# Fitting an antibody to a strand and an acidic tail

The site on this putative monooxygenase from Roseisalinus antarcticus posed a mixed chemical problem. A strand bearing aromatic side chains ran into an acidic tail, and helices nearby presented both hydrophobic and positively charged groups. An antibody Fv had to accommodate all of these within one footprint.

Target sequence: MEQPVEQRLVAKITAVPGKEAELGQMLTRLVTDTRSEEGCLRYDLYQDPDDAGTWIFVENWASYEIWQKHVNGPGFQAFKKAIVGIAATGPYKFDDFA

Starting Fv: VH: QVQLVQSGAEVKETGESLNISCKVSGNGNIHYYISWVRQMPGNGLEWMGRIYHDDSVTNYRPSFQGHVTISADKSTSTAYLQWRSLKASDTAMYYCARSLNIYLDDGDIVISFGIWGQGTMVTVSS VL: EIVMTQSPLTLPVTPGAPASISCRSSQSLVLSSGDNLLDWYLQKPGQSPQLLIYLASQRASGVPDRFSGSGSGTDFTLKISRVEAEDVGVYYCMQNYYGYDFGQGTRLEIK

Predicted structure:
């Protein structure tokens, strides 16, 4: 394999009831920081129109290995610690948009 | 967008061979499994086995190992379920299903059955 | 192989009433992460199965919020807050912790 395959992902995260706005602000900051990372091709945040407490990321990374570096990196790990008590479930990540 | 289209119903006799198909169409991820699920008349669902699109590696429920063969043709995005010699007990509806891959933070990958074909009814008479 | 046991096997429900379906596994389905590897599927009359719930509690795309899943370890529940006519069919739980095993199904009927 001469070129790494782009890793496309969807992520889903749901707030603790009453923490929806706080989670949204934290996710917005995560978007800004993550878009500056090398190999991040797309990192967009959407709120589920039918569930105000659920947020969807659409992510494109230059490779699976680069995405793993992001997940294991200090920025994302700090984010995971910060959302304790704020996120009820997730983030869950999927490689299928259907 | 993504659809699984299965081959048509089959009426066969015991001892005959059979090959049924499941074509994946539409724009989608190429990193998926195709599973085959059996539903005998009046009964529930039973997973038979799967094939990974990328490398054609198969896994079978032990009770089906050696009784059916799962294969794929990557050039046509089509998976197959094959019998060398049908039994009357093979009379059933057969579904194919494409994986929904769920990536967990600890590196585990969870496989759910996100998209299903329309089913292929196979009737085997003695 | 993990044995999946559903109850009840047949569930007649008055339209608009809630419904609850139980699923029990012969071994724990929880990962060290805390995630429970259990799906719910609905097979409407004459149709293919469709995914309703994954990871015990997460609704699949397009599934109405009147459907909810709960439970952990070996005991799981699917609830429908207000049953509608379109909800008629057979509900299956499935473990995807080790291999894939379905429950025997629960037929939901309108009474």
């Amino acid at each position: 394999m001469e070129q790494p395959v782009e890793q496309r992902l969807v992520a889903k995260i749901t707030a603790v009831p009453g923490k929806e706005a706080e989670l949204g602000q934290m996710l917005t900051r995560l978007v800004t920081d993550t878009r500056s990372e090398e190999g991040c091709l797309r990192y967009d945040l959407y709120q589920d129109p039918d569930d105000a407490g659920t947020w969807i990321f659409v992510e494109n990374w230059a490779s699976y290995e680069i995405w793993q570096k992001h997940v294991n990196g200090p920025g994302f790990q700090a984010f995971k610690k910060a959302i304790v008590g704020i996120a009820a479930t997730g983030p869950y990540k999927f490689d299928d948009f259907a | 967008q993504v659809q699984l289209v299965q081959s048509g119903a089959e009426v066969k006799e015991t001892g005959e061979s059979l090959n049924i198909s499941c074509k994946v169409s539409g724009n989608g991820n190429i990193h998926y499994y195709i599973s085959w699920v059996r539903q005998m008349p009046g009964n529930g669902l039973e997973w038979m086995g799967r094939i990974y699109h990328d490398d054609s590696v198969t896994n079978y429920r032990p009770s089906f190992q050696g009784h059916v063969t799962i294969s794929a043709d990557k050039s046509t995005s089509t998976a197959y379920l094959q019998w060398r010699s049908l039994k009357a007990s093979d009379t059933a509806m057969y579904y194919c299903a494409r994986s929904l891959n769920i990536y967990l933070d600890d590196g585990d990958i969870v496989i759910s059955f996100g998209i299903w074909g329309q089913g292929t009814m196979v009737t085997v008479s003695s | 192989e993990i044995v999946m046991t559903q109850s009840p096997l047949t569930l007649p429900v008055t339209p608009g009433a809630p419904a609850s379906i139980s699923c029990r596994s012969s071994q724990s389905l929880v990962l060290s992460s805390g995630d429970n590897l259990l799906d719910w599927y609905l097979q409407k009359p004459g149709q293919s199965p469709q995914l309703l719930i994954y990871l015990a509690s997460q609704r699949a795309s397009g599934v109405p919020d009147r459907f909810s899943g709960s439970g952990s370890g070996t005991d799981f529940t699917l609830k429908i807050s207000r049953v509608e006519a379109e909800d008629v069919g057979v509900y299956y739980c499935m473990q995807n912790y080790y291999g894939y095993d379905f429950g025997q199904g629960t037929r939901l009927e309108i009474k």

All structures and outcomes were computed predictions, and nothing was measured in a laboratory. Residues are numbered sequentially along each chain, not by an antibody scheme, and the antibody's are marked VH or VL.

In the starting model, CDR-H3 lay along the strand. VH Tyr103 paired backbones with target Lys93, VH Leu100 and Ile102 rested on target Phe94, and VH Arg98 formed a salt bridge with target Asp96. VH Leu104 and VL Asp35, Leu55 and Gln58 surrounded target Tyr92. Each new design was compared with the working design, the best up to that point.

## The VH loops along the strand and helices

Design 1 changed VH glycine 28 to aspartate and VH tyrosine 103 to phenylalanine, and predicted affinity fell. VH Gly28 had made no stable contact, whereas VH Tyr103 had lain against target Trp67, Lys93 and Phe94 and hydrogen-bonded to Asp95. Removing its hydroxyl may have cost that bond, but the variant could not be placed reliably, and either mutation could have been responsible.

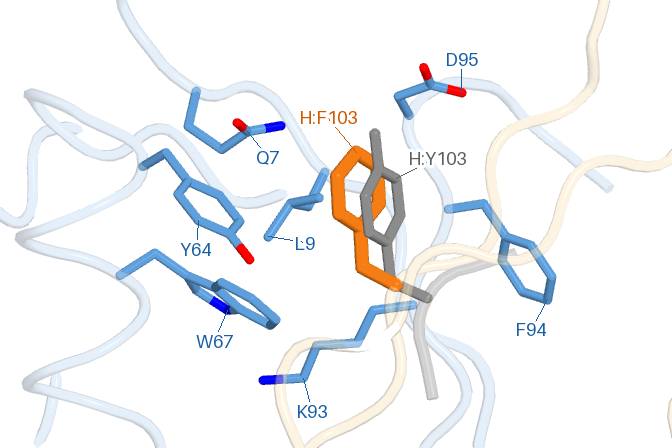
VH tyrosine 103 (gray) to phenylalanine (orange), with target residues in blue, including Trp67, Lys93, Phe94 and Asp95. In every panel, a dashed line is a polar contact in that particular model; the text goes by what most predictions agree on, which may be fewer bonds.

Design 2 changed VH aspartate 105 to phenylalanine, and predicted affinity rose. The aspartate, in CDR-H3, had touched only target Lys80. The phenylalanine packed against target Lys80, Ile83 and Pro91, and its backbone hydrogen-bonded to Lys80, while VH His31 gained contact with target Tyr64. The ring probably suited the nonpolar patch formed by isoleucine, proline and the lysine's hydrocarbon stem. This became the working design.

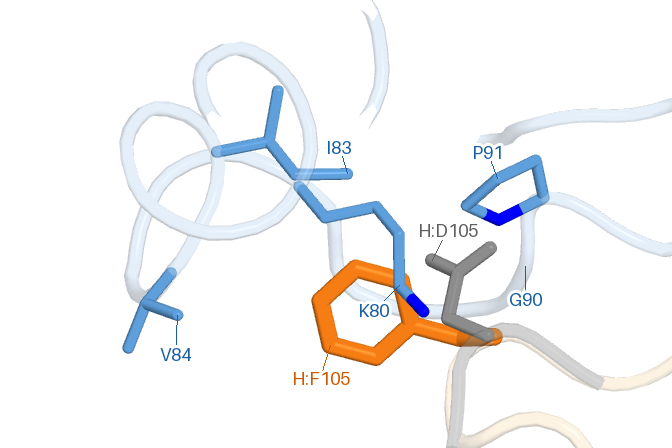
VH aspartate 105 to phenylalanine, beside target Lys80, Ile83 and Pro91.

Design 3, VH phenylalanine 105 to tyrosine with VL leucine 55 to alanine, was computed to be strongly unfavorable. No dependable binding geometry emerged. A hydroxyl may have fitted poorly near target Ile83 and Pro91, or shortening the CDR-L2 leucine may have removed its support for target Tyr92.

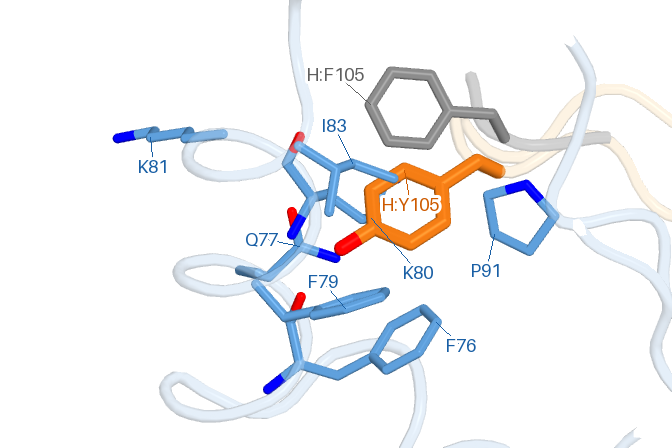
VH phenylalanine 105 to tyrosine, near target Phe76, Lys80, Ile83 and Pro91.

In design 4, VH glycine 28 to serine left predicted affinity about the same. Neither residue at this CDR-H1 position engaged the target consistently, although neighboring VH Asn29 lost its packing against target Asp95. The working design kept glycine.

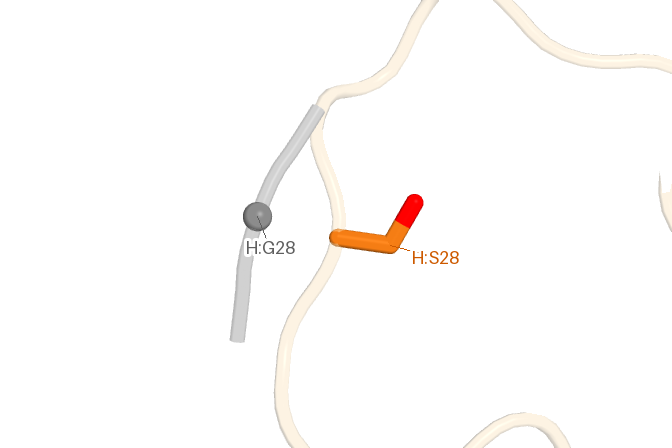
VH glycine 28 to serine, with no target residue close enough to be drawn.

Design 5 combined VH arginine 98 to isoleucine with VH isoleucine 102 to lysine, a pair expected to hurt greatly. VH Arg98 had no persistent target contact at this stage, but VH Ile102 lay against target Phe94. A charge may have disrupted that hydrophobic contact, or the arginine may have helped shape CDR-H3. The modelled complex was too uncertain to say.

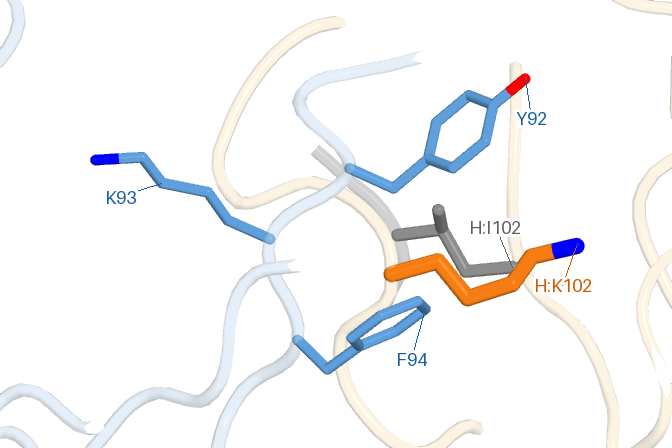
VH isoleucine 102 to lysine, alongside target Tyr92, Lys93 and Phe94.

## Around target Lys80 and Tyr92

Design 6, VH glycine 107 to aspartate, was computed to be favorable. The glycine had only grazed target Lys80, whereas the aspartate formed a salt bridge with it. Elsewhere, VH Asn29 gained a hydrogen bond to the backbone of target Arg8, VH Arg98 paired with target Asp95, and VH Tyr103 reached target Leu9. The benefit may therefore have combined charge pairing with a wider settling of the loops. The mutation was carried forward.

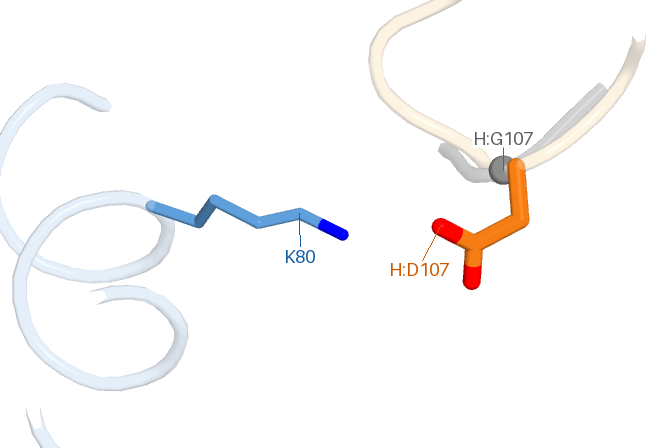
VH glycine 107 to aspartate, next to target Lys80.

Design 7 changed VL aspartate 35 to lysine and VL glutamine 58 to leucine, and predicted affinity fell steeply. VL Asp35 had hydrogen-bonded to target Tyr92, while VL Gln58 had touched that tyrosine and bonded to target Lys12. Neither new side chain can accept a hydrogen bond, a plausible explanation, although no trustworthy structure was available to support it.

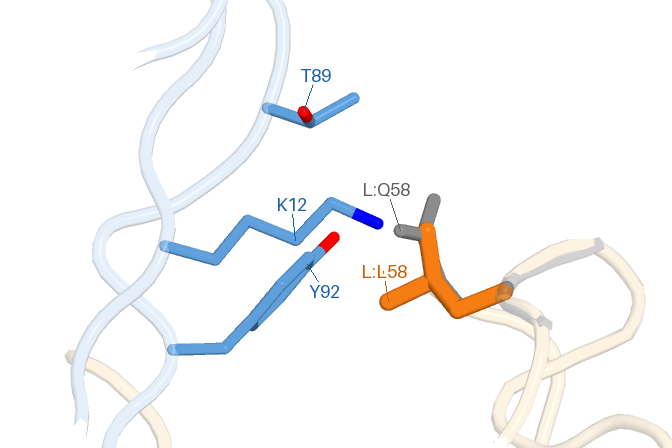
VL glutamine 58 to leucine, near target Lys12, Thr89 and Tyr92.

In design 8, VH isoleucine 102 to valine was expected to hurt. By then the isoleucine only brushed target Tyr92, Lys93 and Phe94. Valine, one carbon smaller, no longer reached Phe94, and VH Asn27 and Asn29 lost hydrogen bonds to target Arg8. Even this light contact may have helped position the loops, and isoleucine stayed.

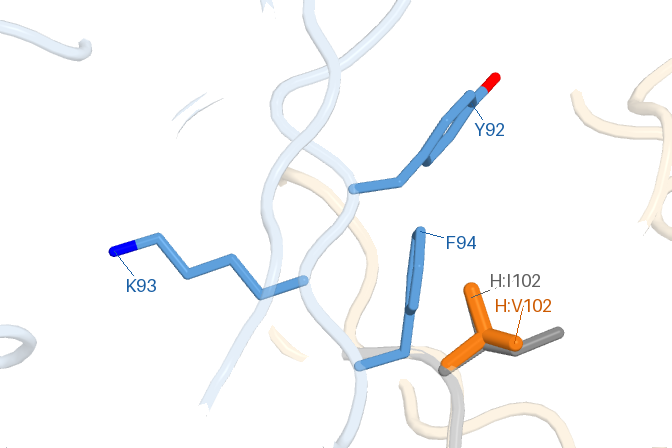
VH isoleucine 102 to valine, beside target Tyr92, Lys93 and Phe94.

## The end of the strand and the acidic tail

With VH glycine 114 to arginine and VL tyrosine 54 to isoleucine in design 9, predicted affinity rose. Where glycine had offered no lasting contact, the CDR-H3 arginine lay against target Asp96 and formed a salt bridge. The framework isoleucine packed against target Phe94, which the tyrosine had merely skimmed. Target Asp95 gained a hydrogen bond from VH Asn101 but lost its salt bridge with VH Arg98. Both charge pairing and closer packing could have contributed, and both mutations entered the working design.

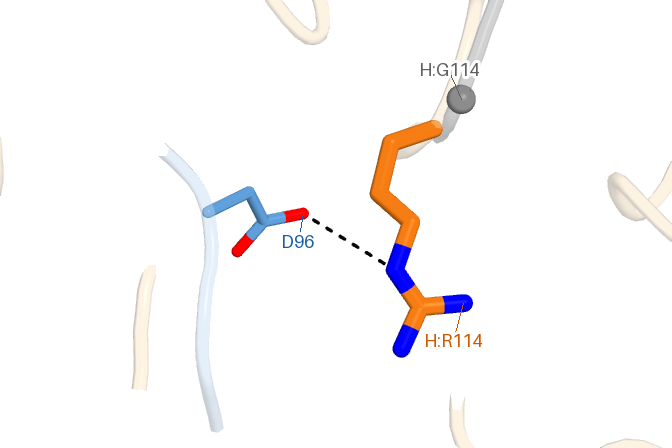
VH glycine 114 to arginine, with target Asp96.

Design 10 introduced VH asparagine 29 to tyrosine and VH leucine 100 to glutamine, which together were expected to help. The asparagine had bonded to the backbones of target Arg8 and Asp95. The tyrosine hydrogen-bonded to target Gln7 and Asp95 and lay across both, as well as Asp96. VH position 100 exchanged packing against target Asp96 for a bond to the Asp95 backbone. Hydrogen-bond donors plausibly suited this oxygen-rich tail, and the pair was kept, although their effects were not separated.

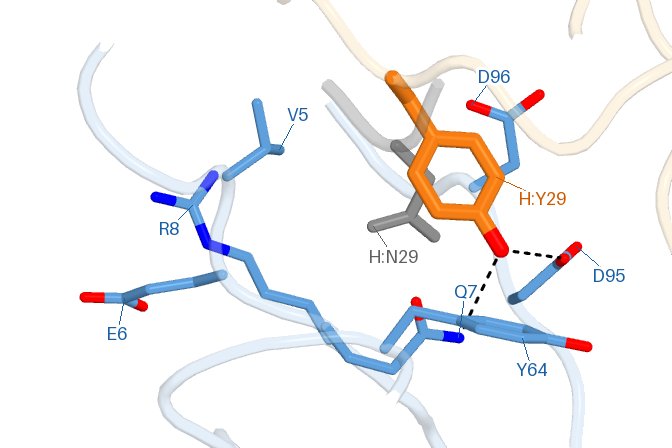
VH asparagine 29 to tyrosine, among target Gln7, Arg8, Asp95 and Asp96.

## CDR-H3 against the helices

Design 11, VH serine 99 to aspartate plus VH phenylalanine 105 to leucine, was computed to be highly unfavorable. The serine had sat at the edge of target Asp96, so an aspartate there may have been repelled. Leucine may also have covered less of target Lys80, Ile83, Gly90 and Pro91 than the ring had. Without a reliable model of the complex, both explanations remained open.

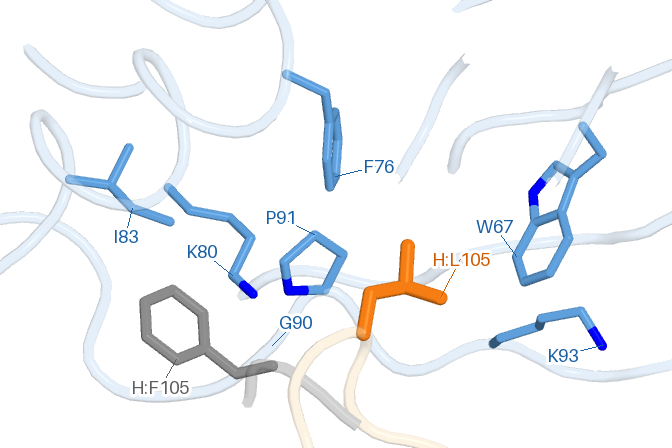
VH phenylalanine 105 to leucine, near target Lys80, Ile83, Gly90 and Pro91.

Design 12 changed VH aspartate 107 to tyrosine, and predicted affinity fell sharply. The salt bridge to target Lys80 gave way to glancing contacts with target Val71 and Asn72, and VH Phe105 lost touch with target Gly90. The bulky ring apparently gave little in return for the lost charge, despite added packing by VH Tyr29 and Gln100. Aspartate was retained.

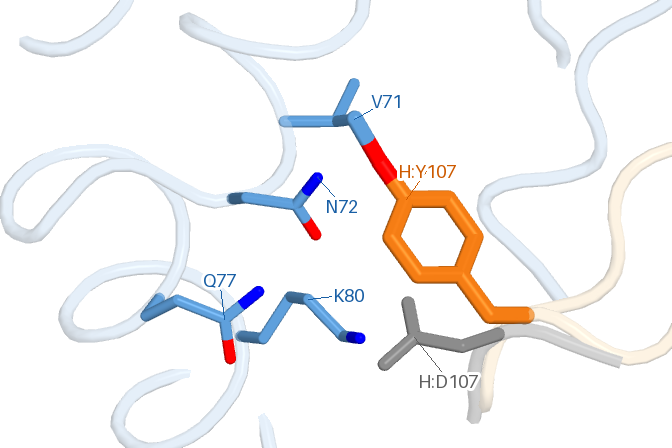
VH aspartate 107 to tyrosine, with target Val71, Asn72, Gln77 and Lys80.

## Across the VH and VL loops

In design 13, VH tyrosine 52 to histidine and VH glutamine 100 to glycine were together computed to be favorable. VH position 52, in CDR-H2, made no sustained contact before or after. The glutamine's bond to the target Asp95 backbone disappeared, leaving glycine in faint contact with Asp95 and Asp96, and CDR-H1 lost packing against target Gln7 and Tyr64. The contacts did not explain the gain. Both mutations were carried forward.

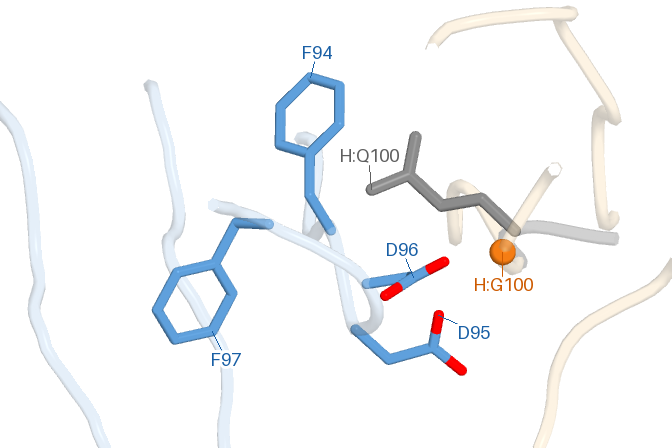
VH glutamine 100 to glycine, beside target Phe94, Asp95, Asp96 and Phe97.

Design 14, VH aspartate 107 to methionine, was computed to be roughly neutral. The aspartate now only grazed target Val71 and Lys80. Methionine packed against target Trp67 and Val71, while VH Tyr103 lost its bond to target Asp95. The flexible chain may have found packing that the rigid tyrosine of design 12 could not, enough to offset the loss. The working design was unchanged.

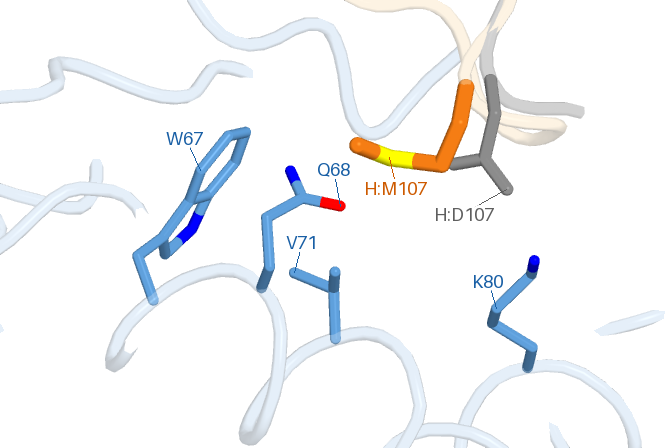
VH aspartate 107 to methionine, near target Trp67, Gln68, Val71 and Lys80.

In design 15, VL aspartate 35 to asparagine was expected to hurt severely. The CDR-L1 aspartate had both touched and hydrogen-bonded to target Tyr92. Asparagine held no stable contact, and VL Gln58 lost its bond to target Lys12. Aspartate and asparagine are nearly the same size, so the carboxylate, a stronger acceptor for a tyrosine hydroxyl, probably mattered. That reading also fitted design 7.

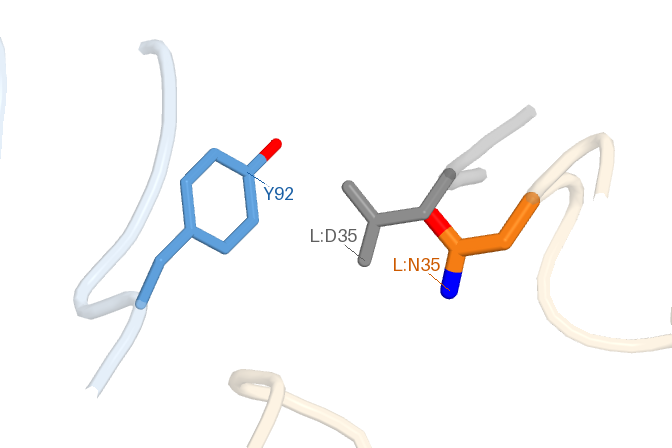
VL aspartate 35 to asparagine, with target Tyr92.

## The whole interface

Design 13 was the best overall, with a confidently modelled interface and predicted affinity far above that of the start. Its new residues were VH Tyr29, His52, Gly100, Phe105, Asp107 and Arg114, and VL Ile54.

Final Fv: VH: QVQLVQSGAEVKETGESLNISCKVSGNGYIHYYISWVRQMPGNGLEWMGRIHHDDSVTNYRPSFQGHVTISADKSTSTAYLQWRSLKASDTAMYYCARSGNIYLFDDDIVISFRIWGQGTMVTVSS VL: EIVMTQSPLTLPVTPGAPASISCRSSQSLVLSSGDNLLDWYLQKPGQSPQLLIILASQRASGVPDRFSGSGSGTDFTLKISRVEAEDVGVYYCMQNYYGYDFGQGTRLEIK

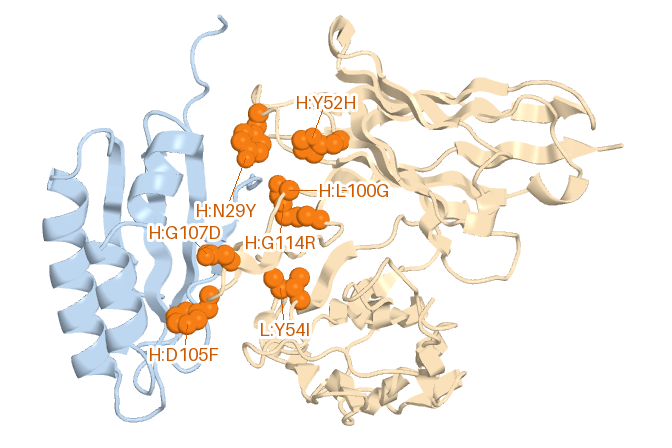
The final complex, with the target pale blue, the antibody pale orange and side chains that differ from the start as orange spheres.

The predictions favored a binder that paired backbones with the target strand through VH Tyr103 and covered its aromatic rings with aliphatic side chains: VH Ile102 and VL Ile54 on Phe94, and VH Leu104 and VL Leu55 on Tyr92. They also favored a carboxylate at VL 35 for target Tyr92 and a phenyl ring at VH 105 for the patch around target Ile83 and Pro91. The acidic tail was best matched by positive charges, VH Arg98 and Arg114, and hydrogen-bond donors, VH Tyr29, Asn101 and Tyr103. VH 107 accepted aspartate or methionine.

Single mutations argued against valine at VH 102, tyrosine at VH 107 and asparagine at VL 35. Less directly, the predictions for paired mutations warned against placing a charge on target Phe94, adding an acid beside target Asp96, or stripping away the contacts around target Tyr92.